The starting design is a 121-residue nanobody, modelled against peptide methionine sulfoxide reductase from Arenibacter, or possibly one domain of it. Plausible as they may look, the structures and binding effects here are computed, not measured.

Target: MEAFLKKLQLLPVGYTRVIFNHKVYGLTRSNFNKGKSFKVYAQELGGNNFISFNYYTIHGKGALKPCEMPLQKVTYFIENIIIQGTVL

Starting nanobody: QVQLQESGGGLVQAGGSLRLSCAASGRTSSIAMMGWFRQAPGKEREFVAAIFKPGGTTNYADSVKGRFTISRDNAKNTVYLQMNSLKPEDTAVYYCAALVRISGLSYDAYWGQGTQVTVSS

Here is the predicted structure of the unmutated complex.
């Protein structure tokens, strides 16, 4: 979870390109609930794989909620992305 | 090289609708994603919606979900943004964008010139 949270804080709000397992993903991070929560969605470019999850802050504690996919799929992806550092 | 041309912007009353179009030309076979971004005066450009190839999967910013719909006409290399239930907060220049595969893991971003959308109260 520490590695996961460290990577999450590197993702800006908006659209970011990332690399995972030798493929490029278009990743979006958007805030909601007055900035207390956010959603991440990443779609494989030229392919069909995707990652989707919400991250909530409830009573000062974070909760990771995958969107209809295994927790390990989400955590493994985030912990192993390479962020391209480009606006689009 | 890809060129993007937006159209369909204009002035509309709150609660109204507009449909934006973005026609892609040039080397369009390598487009992996097309989408819409917008920029209001004094604000940073923000993501609105995207449609991906293959499969046509879509994604939306939370602020427009349920009101805006992105779609694609593959034969025309054109994407559309149907904007319903428009609010004054939707006022912005709307930009079409495309991600085009160059080689391997390398992609280039292309942008249109933008089309103004103004929503009056």
């Amino acid at each position: 979870m520490e590695a996961f949270l460290k990577k999450l804080q590197l993702l800006p709000v908006g659209y970011t390109r990332v690399i995972f397992n030798h493929k490029v993903y278009g990743l979006t991070r958007s805030n909601f609930n007055k900035g207390k929560s956010f959603k991440v969605y990443a779609q494989e470019l030229g392919g069909n794989n995707f990652i989707s999850f919400n991250y909530y802050t409830i009573h000062g504690k974070g909760a990771l909620k995958p969107c209809e996919m295994p927790l390990q799929k989400v955590t493994y992806f985030i912990e192993n992305i390479i962020i391209q550092g480009t606006v689009l | 090289q890809v060129q993007l041309q937006e159209s369909g912007g204009g002035l509309v009353q709150a609660g109204g609708s507009l449909r934006l179009s973005c026609a892609a030309s040039g080397r369009t076979s390598s487009i992996a994603m097309m989408g819409w971004f917008r920029q209001a005066p004094g604000k940073e450009r923000e993501f609105v919606a995207a449609i991906f190839k293959p499969g046509g999967t879509t994604n939306y910013a939370d602020s427009v979900k349920g009101r805006f719909t992105i779609s694609r006409d593959n034969a025309k290399n054109t994407v559309y943004l149907q904007m319903n239930s428009l609010k004054p907060e939707d006022t912005a220049v709307y930009y079409c964008a495309a991600l085009v595969r160059i080689s391997g893991l390398s992609y280039d971003a292309y942008w249109g010139q933008g089309t103004q959308v103004t929503v009056s109260s």

Numbering is sequential along each chain. The nanobody lies across the target's strands, with its Met33, Phe37 and Phe47 against the target's Tyr15. CDR2 reaches the target's Gln43 and the loop from Leu45 to Gly47, while CDR3 covers the target's Arg17, Val24 and Leu88. Each mutant is built on the template, the best design so far, and compared with it. Edited residues always belong to the nanobody, and the partners they touch belong to the target.

Q: What does Leu99Val/Leu105Asp do? In CDR3, Leu99 touches the target's Tyr15, Arg17 and Leu88, and Leu105 touches Ile19, His22, Lys23 and Val24.

A: Predicted binding is reduced. Val99 keeps only Leu88, Asp105 trades its packing for a salt bridge to Lys23, and CDR2 loses contact with the target's Gly46 and Gly47. An exposed charge pair probably cannot repay so much lost packing.

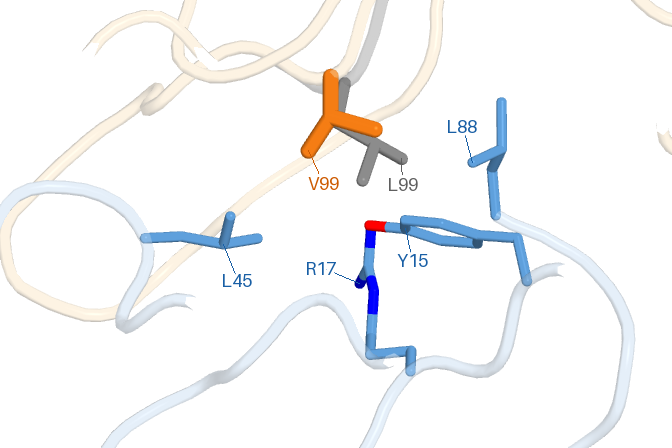
Leu99Val near the target's Tyr15, Arg17 and Leu88, with the old side chain gray, the new one orange and target residues blue. The close-ups each come from a single predicted structure, whose polar contacts are dashed; the text follows the consensus of the predictions, so the two can differ.

Q: What about Ala32Asn/Lys53Arg? Ala32 in CDR1 grazes the target's Leu45 and Gly46, and Lys53 in CDR2 makes a backbone-to-backbone hydrogen bond with Gly46.

A: The pair is predicted to be beneficial and becomes the template. Asn32 rests against Leu45 and Gly46, Arg53 keeps the backbone bond, and the nanobody's Met33 gains the target's Leu88. The larger asparagine may fill space beside the loop, though neither edit is tested alone.

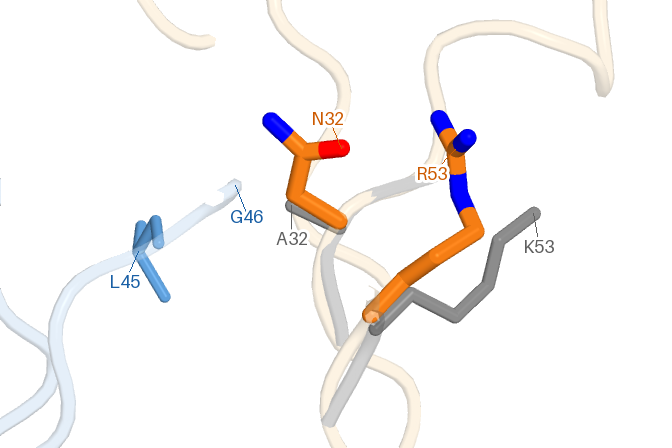
Lys53Arg and Ala32Asn beside the target's Leu45 and Gly46.

Q: How does Asn32Ala/Pro54Ile fare? Asn32 has those loop contacts, and Pro54 in CDR2 lies against the target's Gly46 and Gly47.

A: It comes out behind in the prediction. Ile54 keeps both glycines, but Ala32 loses Gly46, and the nanobody's Arg53 loses its backbone bond. A looser hold on the loop is the likely cause.

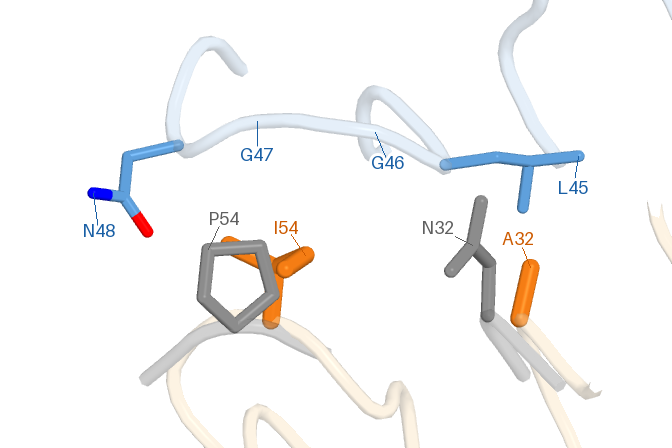
Pro54Ile and Asn32Ala along the target's Leu45 to Asn48.

Q: What follows from Phe52Ala/Ala97Ile/Tyr110Phe? Phe52 in CDR2 contacts the target's Gln43 and Leu45, while Ala97 and Tyr110 in CDR3 only brush Leu88.

A: Predicted affinity is much lower, and no reliable arrangement of the complex emerges. Removing the ring at 52 could leave a hollow, although the other edits may contribute.

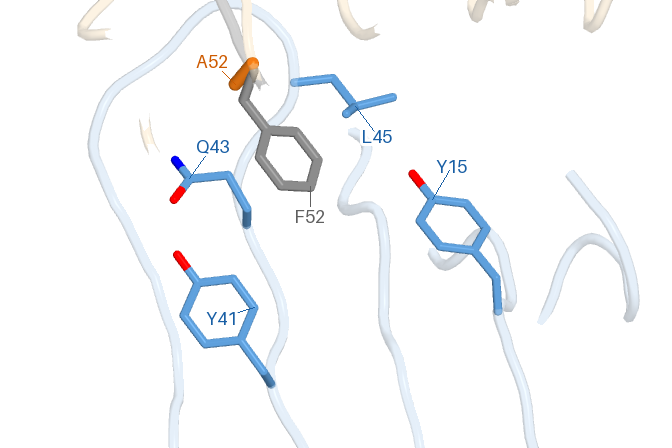
Phe52Ala, overlaid on the template's pose, with the target's Tyr15, Tyr41, Gln43 and Leu45.

Q: And Asn32Phe/Asn59Lys/Asp108Pro? Asn32 meets the target's Leu45 and Gly46. Asn59 in CDR2 hydrogen-bonds to Thr28 and touches Tyr41, while Asp108 in CDR3 has no lasting partner.

A: This mutant is far less likely to bind, by the model, and its placement is uncertain. Phenylalanine may crowd the target loop, lysine may be too long for the Thr28 bond, and proline may bend CDR3.

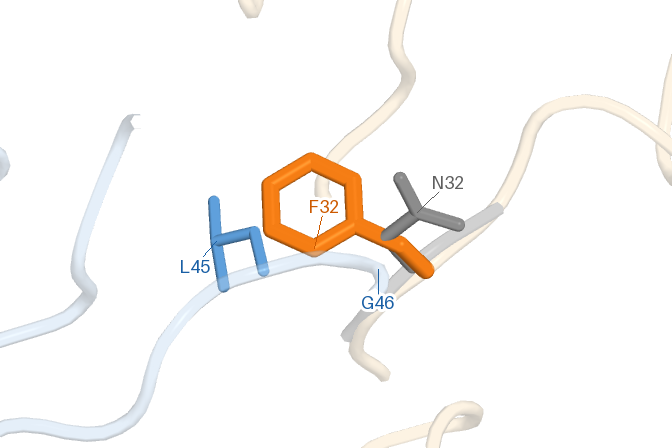
Asn32Phe, overlaid on the template's pose, by the target's Leu45 and Gly46.

Q: What happens with Asn59Ala/Leu99His/Ala109Leu? Asn59 bonds to the target's Thr28, Leu99 now touches Tyr15 and Leu88, and Ala109 in CDR3 also meets Leu88.

A: The set is predicted to be strongly deleterious, with no dependable pose. Alanine cannot make the side-chain hydrogen bond, and the new CDR3 residues may fit poorly near Leu88.

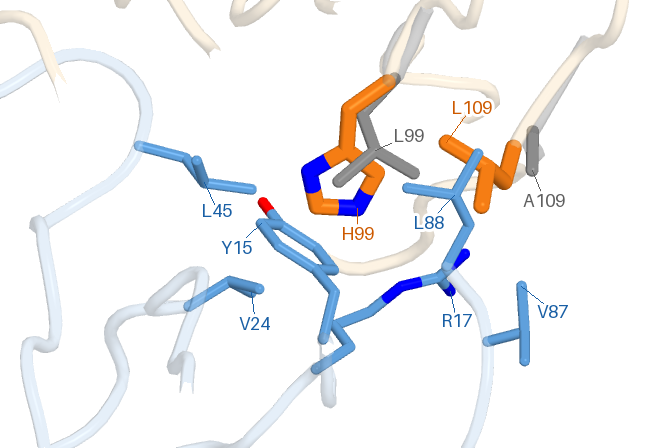
Leu99His and Ala109Leu, overlaid on the template's pose, near the target's Tyr15, Arg17 and Leu88.

Q: Where does Phe52Tyr/Tyr107Asp lead? Phe52 sits against the target's Gln43 and Leu45. Tyr107 in CDR3 contacts Arg17, Val24 and Leu45, and has a backbone hydrogen bond with Arg17.

A: Predicted binding is sharply reduced, and the model cannot place the nanobody with confidence. Aspartate might pair with Arg17, but it cannot cover Val24 and Leu45 as a ring does. The added hydroxyl at 52 may also lack room.

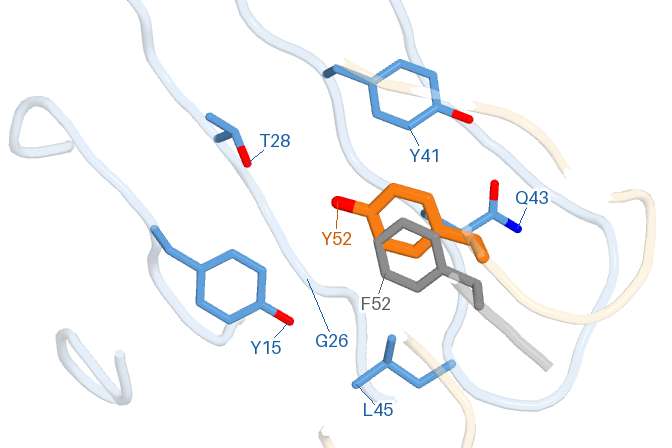
Phe52Tyr among the target's Tyr15, Thr28, Tyr41, Gln43 and Leu45.

Q: What of Asn32Ala/Arg53Lys/Leu105Gly? Asn32 and Arg53 hold the target's loop at Gly46, and Leu105 covers Ile19, His22, Lys23 and Val24.

A: It comes out far behind in the prediction, without a trustworthy pose. This is simply the starting design plus Leu105Gly, and the starting design does dock, which implicates the glycine. It probably strips away packing and loosens CDR3.

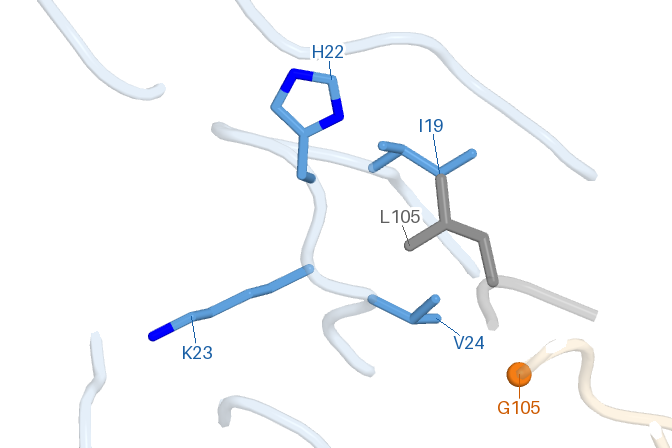
Leu105Gly, overlaid on the template's pose, with the target's Ile19, His22, Lys23 and Val24.

Q: How about Phe52Leu/Tyr107Phe? Both old rings touch the target's Leu45, with Phe52 also on Gln43 and Tyr107 on Arg17 and Val24.

A: Predicted affinity is far lower, and the docking is unresolved. Both edits preserve hydrophobic character, so the flat shape at 52 or the hydroxyl at 107, or both, may matter.

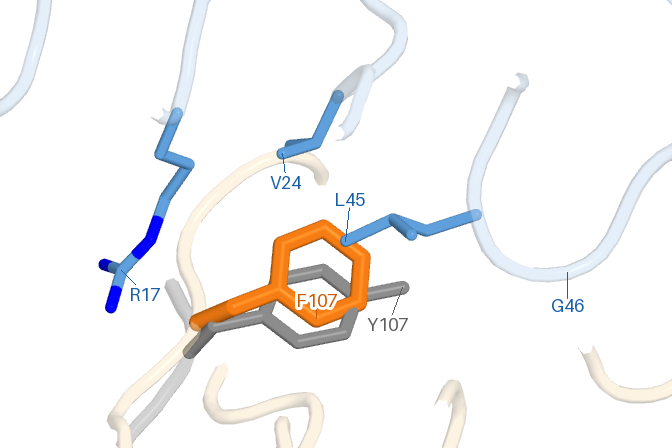
Tyr107Phe, overlaid on the template's pose, near the target's Arg17, Val24 and Leu45.

Q: What does Asn32Ala/Pro54Ser bring? The old residues lie along the target's Leu45, Gly46 and Gly47.

A: The pair is predicted to be strongly deleterious. Ser54 hydrogen-bonds to Asn48 and the Gly47 backbone, but proline's packing and the backbone bond of the nanobody's Arg53 disappear. Asn32Ala/Pro54Ile differs only at 54 and suffers less, suggesting that nonpolar cover suits these glycines better than added hydrogen bonds.

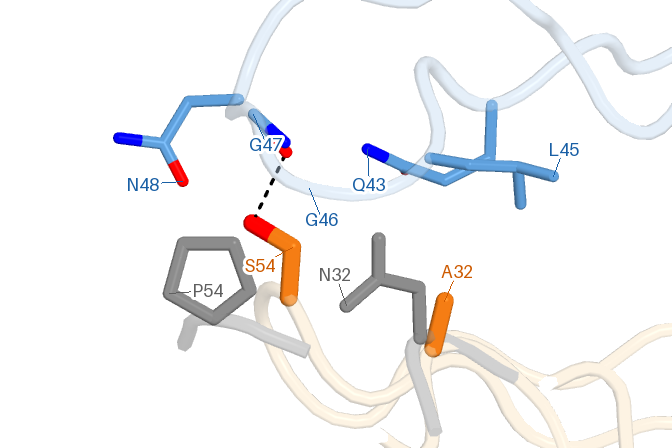
Pro54Ser and Asn32Ala by the target's Leu45 to Asn48.

Q: What comes of Pro54Ile/Ser106Pro/Ala109Glu? Pro54 touches the target's Gly46 and Gly47, Ser106 in CDR3 has no regular partner, and Ala109 touches Leu88.

A: By the model, this mutant is much less likely to bind, and no credible pose appears. Ile54 has docked before, so suspicion falls on proline distorting CDR3 or on the long glutamate fitting badly.

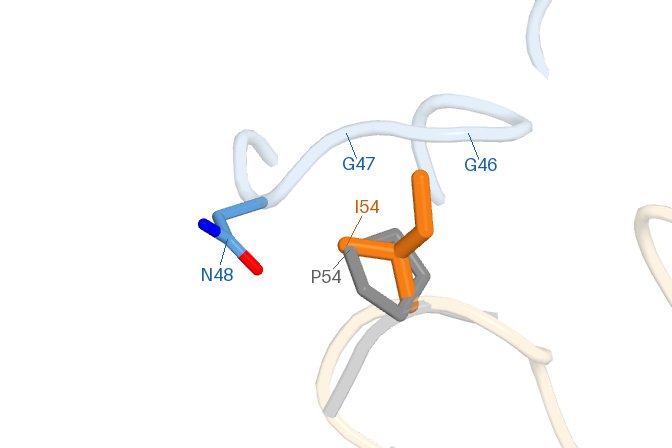
Pro54Ile, overlaid on the template's pose, with the target's Gly46, Gly47 and Asn48.

Q: And Phe52Trp/Arg53Gly/Thr57Asn, all in CDR2? Phe52 and Thr57 both touch the target's Gln43, and Arg53 bonds to the Gly46 backbone.

A: Predicted binding is greatly reduced, leaving the pose in doubt. Tryptophan may be too large, and glycine, though still capable of a backbone bond, may make the loop too flexible.

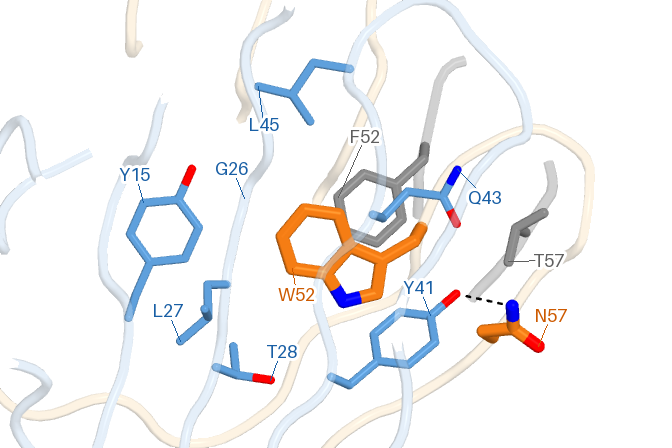
Phe52Trp and Thr57Asn near the target's Tyr15, Tyr41, Gln43 and Leu45.

Q: How does Phe52Leu/Ala97Leu/Leu105Phe do? Phe52 meets the target's Gln43 and Leu45, Ala97 skims Leu88, and Leu105 lies on the patch around Val24.

A: It falls far behind in the prediction, with no settled docking. All three positions remain hydrophobic, so a mismatch of shape seems likely, though its location is unclear.

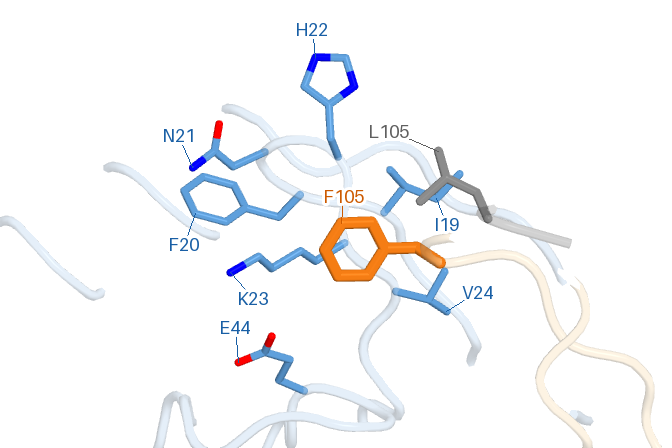
Leu105Phe, overlaid on the template's pose, by the target's Ile19 to Val24.

Q: What is the effect of Arg53Gly/Leu105Arg/Tyr107Arg? Arg53 bonds to the target's Gly46, while Leu105 and Tyr107 share Val24 and touch Lys23 and Arg17, respectively.

A: Predicted affinity is much lower, and the complex takes no convincing form. The new arginines would bring positive charge toward the target's Lys23 and Arg17, so repulsion may compound lost packing.

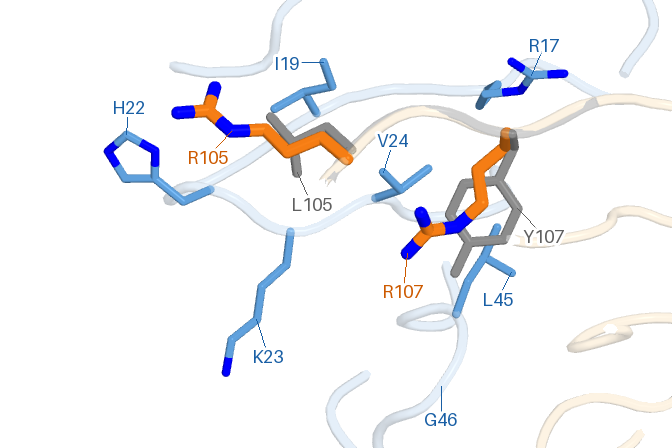
Leu105Arg and Tyr107Arg, overlaid on the template's pose, with the target's Arg17, Lys23 and Val24.

Q: What about Phe52Leu/Pro54Gly/Leu105His? Phe52 and Pro54 line the target's Gln43 and Leu45 to Gly47, and Leu105 covers Ile19 and His22 to Val24.

A: These edits are predicted to be highly deleterious, and the nanobody finds no clear placement. CDR2 loses both a ring and proline's rigidity while CDR3 becomes more polar, any of which could be responsible.

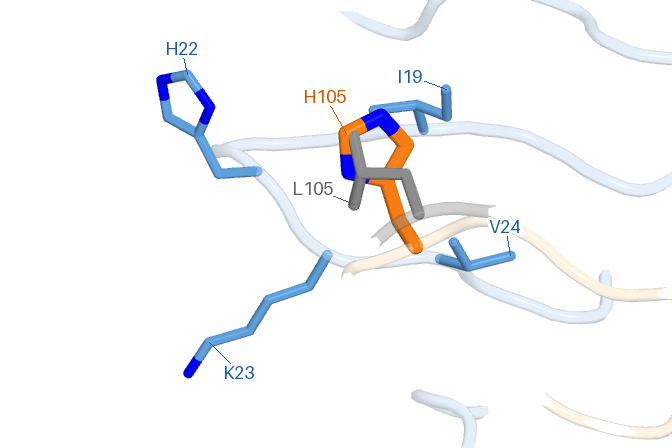
Leu105His, overlaid on the template's pose, beside the target's Ile19, His22, Lys23 and Val24.

Q: Where does Gly55Leu/Leu99Asp/Ala109Asp lead? Gly55 in CDR2 has no consistent contact, Leu99 touches the target's Tyr15 and Leu88, and Ala109 touches Leu88.

A: Predicted binding is improved, and this mutant becomes the template. Both aspartates form salt bridges with Arg17, Asp99 hydrogen-bonds to Tyr15, and Leu55 reaches Asn48. These gains apparently outweigh some lost packing and the loss of the nanobody's Asn59 bond to the target's Thr28. Short acidic side chains plausibly suit Arg17, but Leu55 may share the credit.

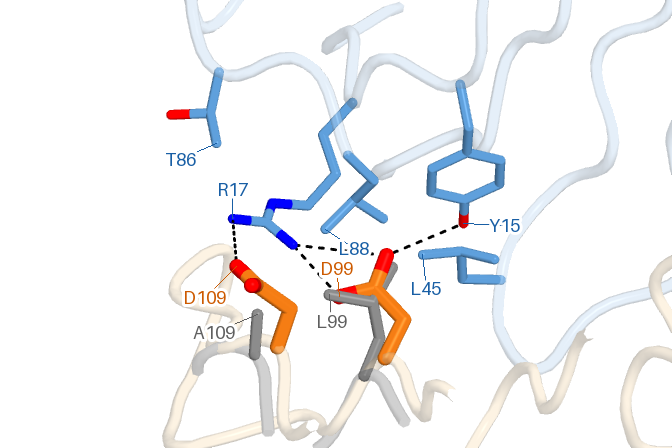
Leu99Asp and Ala109Asp near the target's Tyr15, Arg17 and Leu88.

Q: What does Arg53Lys/Pro54Ile/Ser106Leu do? Arg53 now only grazes the target's Glu44, Gly46 and Gly47, Pro54 rests on those glycines, and Ser106 has no stable partner.

A: Predicted binding is essentially unchanged, so the template stays. Ile54 keeps the glycine contacts, while Lys53 and Leu106 engage nothing consistently. Small gains and losses elsewhere may cancel.

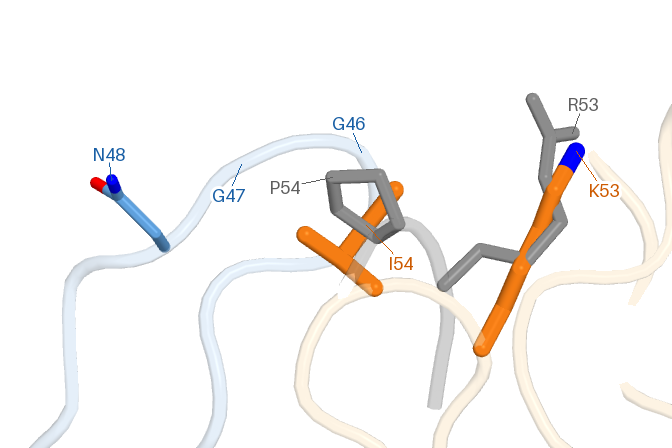
Pro54Ile and Arg53Lys by the target's Gly46, Gly47 and Asn48.

Q: How does Pro54Ile/Arg101Glu/Asp108Lys fare? Pro54 touches the target's Gly46 and Gly47. In CDR3, Arg101 has no persistent partner and Asp108 just brushes Arg17.

A: It comes out ahead in the prediction and becomes the template. Ile54 keeps both glycines, Glu101 finds no partner, and Lys108 only skims Arg17. The nanobody's Phe47 gains the target's Gly14 and Tyr15, and its Phe52 gains Gly26. Much of this also occurs in the previous mutant, so the contacts do not explain the gain.

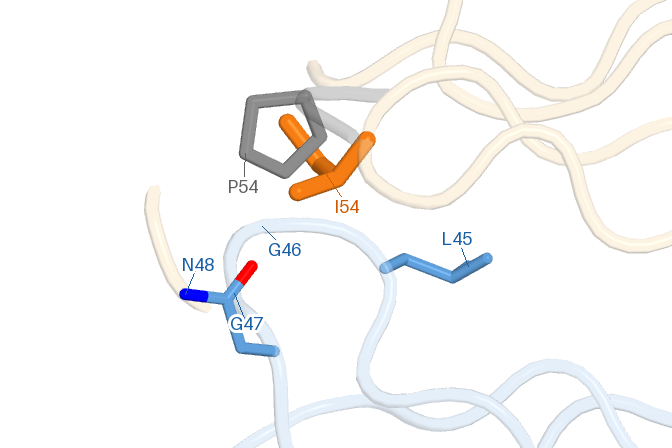
Pro54Ile beside the target's Leu45 to Asn48.

That mutant is the best overall, carrying Ala32Asn/Lys53Arg/Pro54Ile/Gly55Leu/Leu99Asp/Arg101Glu/Asp108Lys/Ala109Asp. It is far ahead of the start in the prediction, with a confidently modelled interface.

Final nanobody: QVQLQESGGGLVQAGGSLRLSCAASGRTSSINMMGWFRQAPGKEREFVAAIFRILGTTNYADSVKGRFTISRDNAKNTVYLQMNSLKPEDTAVYYCAADVEISGLSYKDYWGQGTQVTVSS

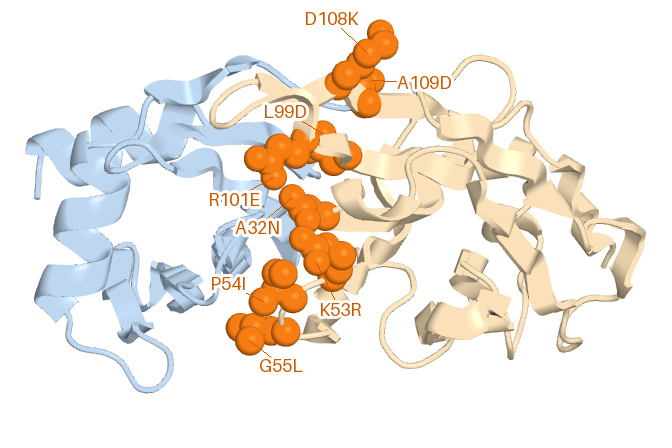
The final complex, with the target pale blue, the nanobody pale orange and side chains that differ from the start as orange spheres.

The predictions favor a binder that covers the target's strands with nonpolar side chains and answers its Arg17 with short acidic ones, here Asp99 and Asp109. The binder's Met33, Phe37 and Phe47 surround the target's Tyr15, and its Trp111 covers Leu88. The binder's Phe52 spans the target's Tyr15, Tyr41, Gln43 and Leu45, while its Leu105 and Tyr107 share the target's Val24. Every mutant replacing one of these three fares worse, though always alongside other edits.

At the target's loop from Leu45 to Asn48, the predictions favor asparagine at binder position 32, proline or isoleucine at 54 and leucine at 55. Small polar residues seem to suit 57 and 59, which in the final model hydrogen-bond to the target's Tyr41 and Thr28, respectively. The changes to avoid, judging mostly from combined edits, are new prolines in CDR3, glycines at contact positions, arginines at 105 and 107, and trading established packing at 54 or 105 for polar bonds.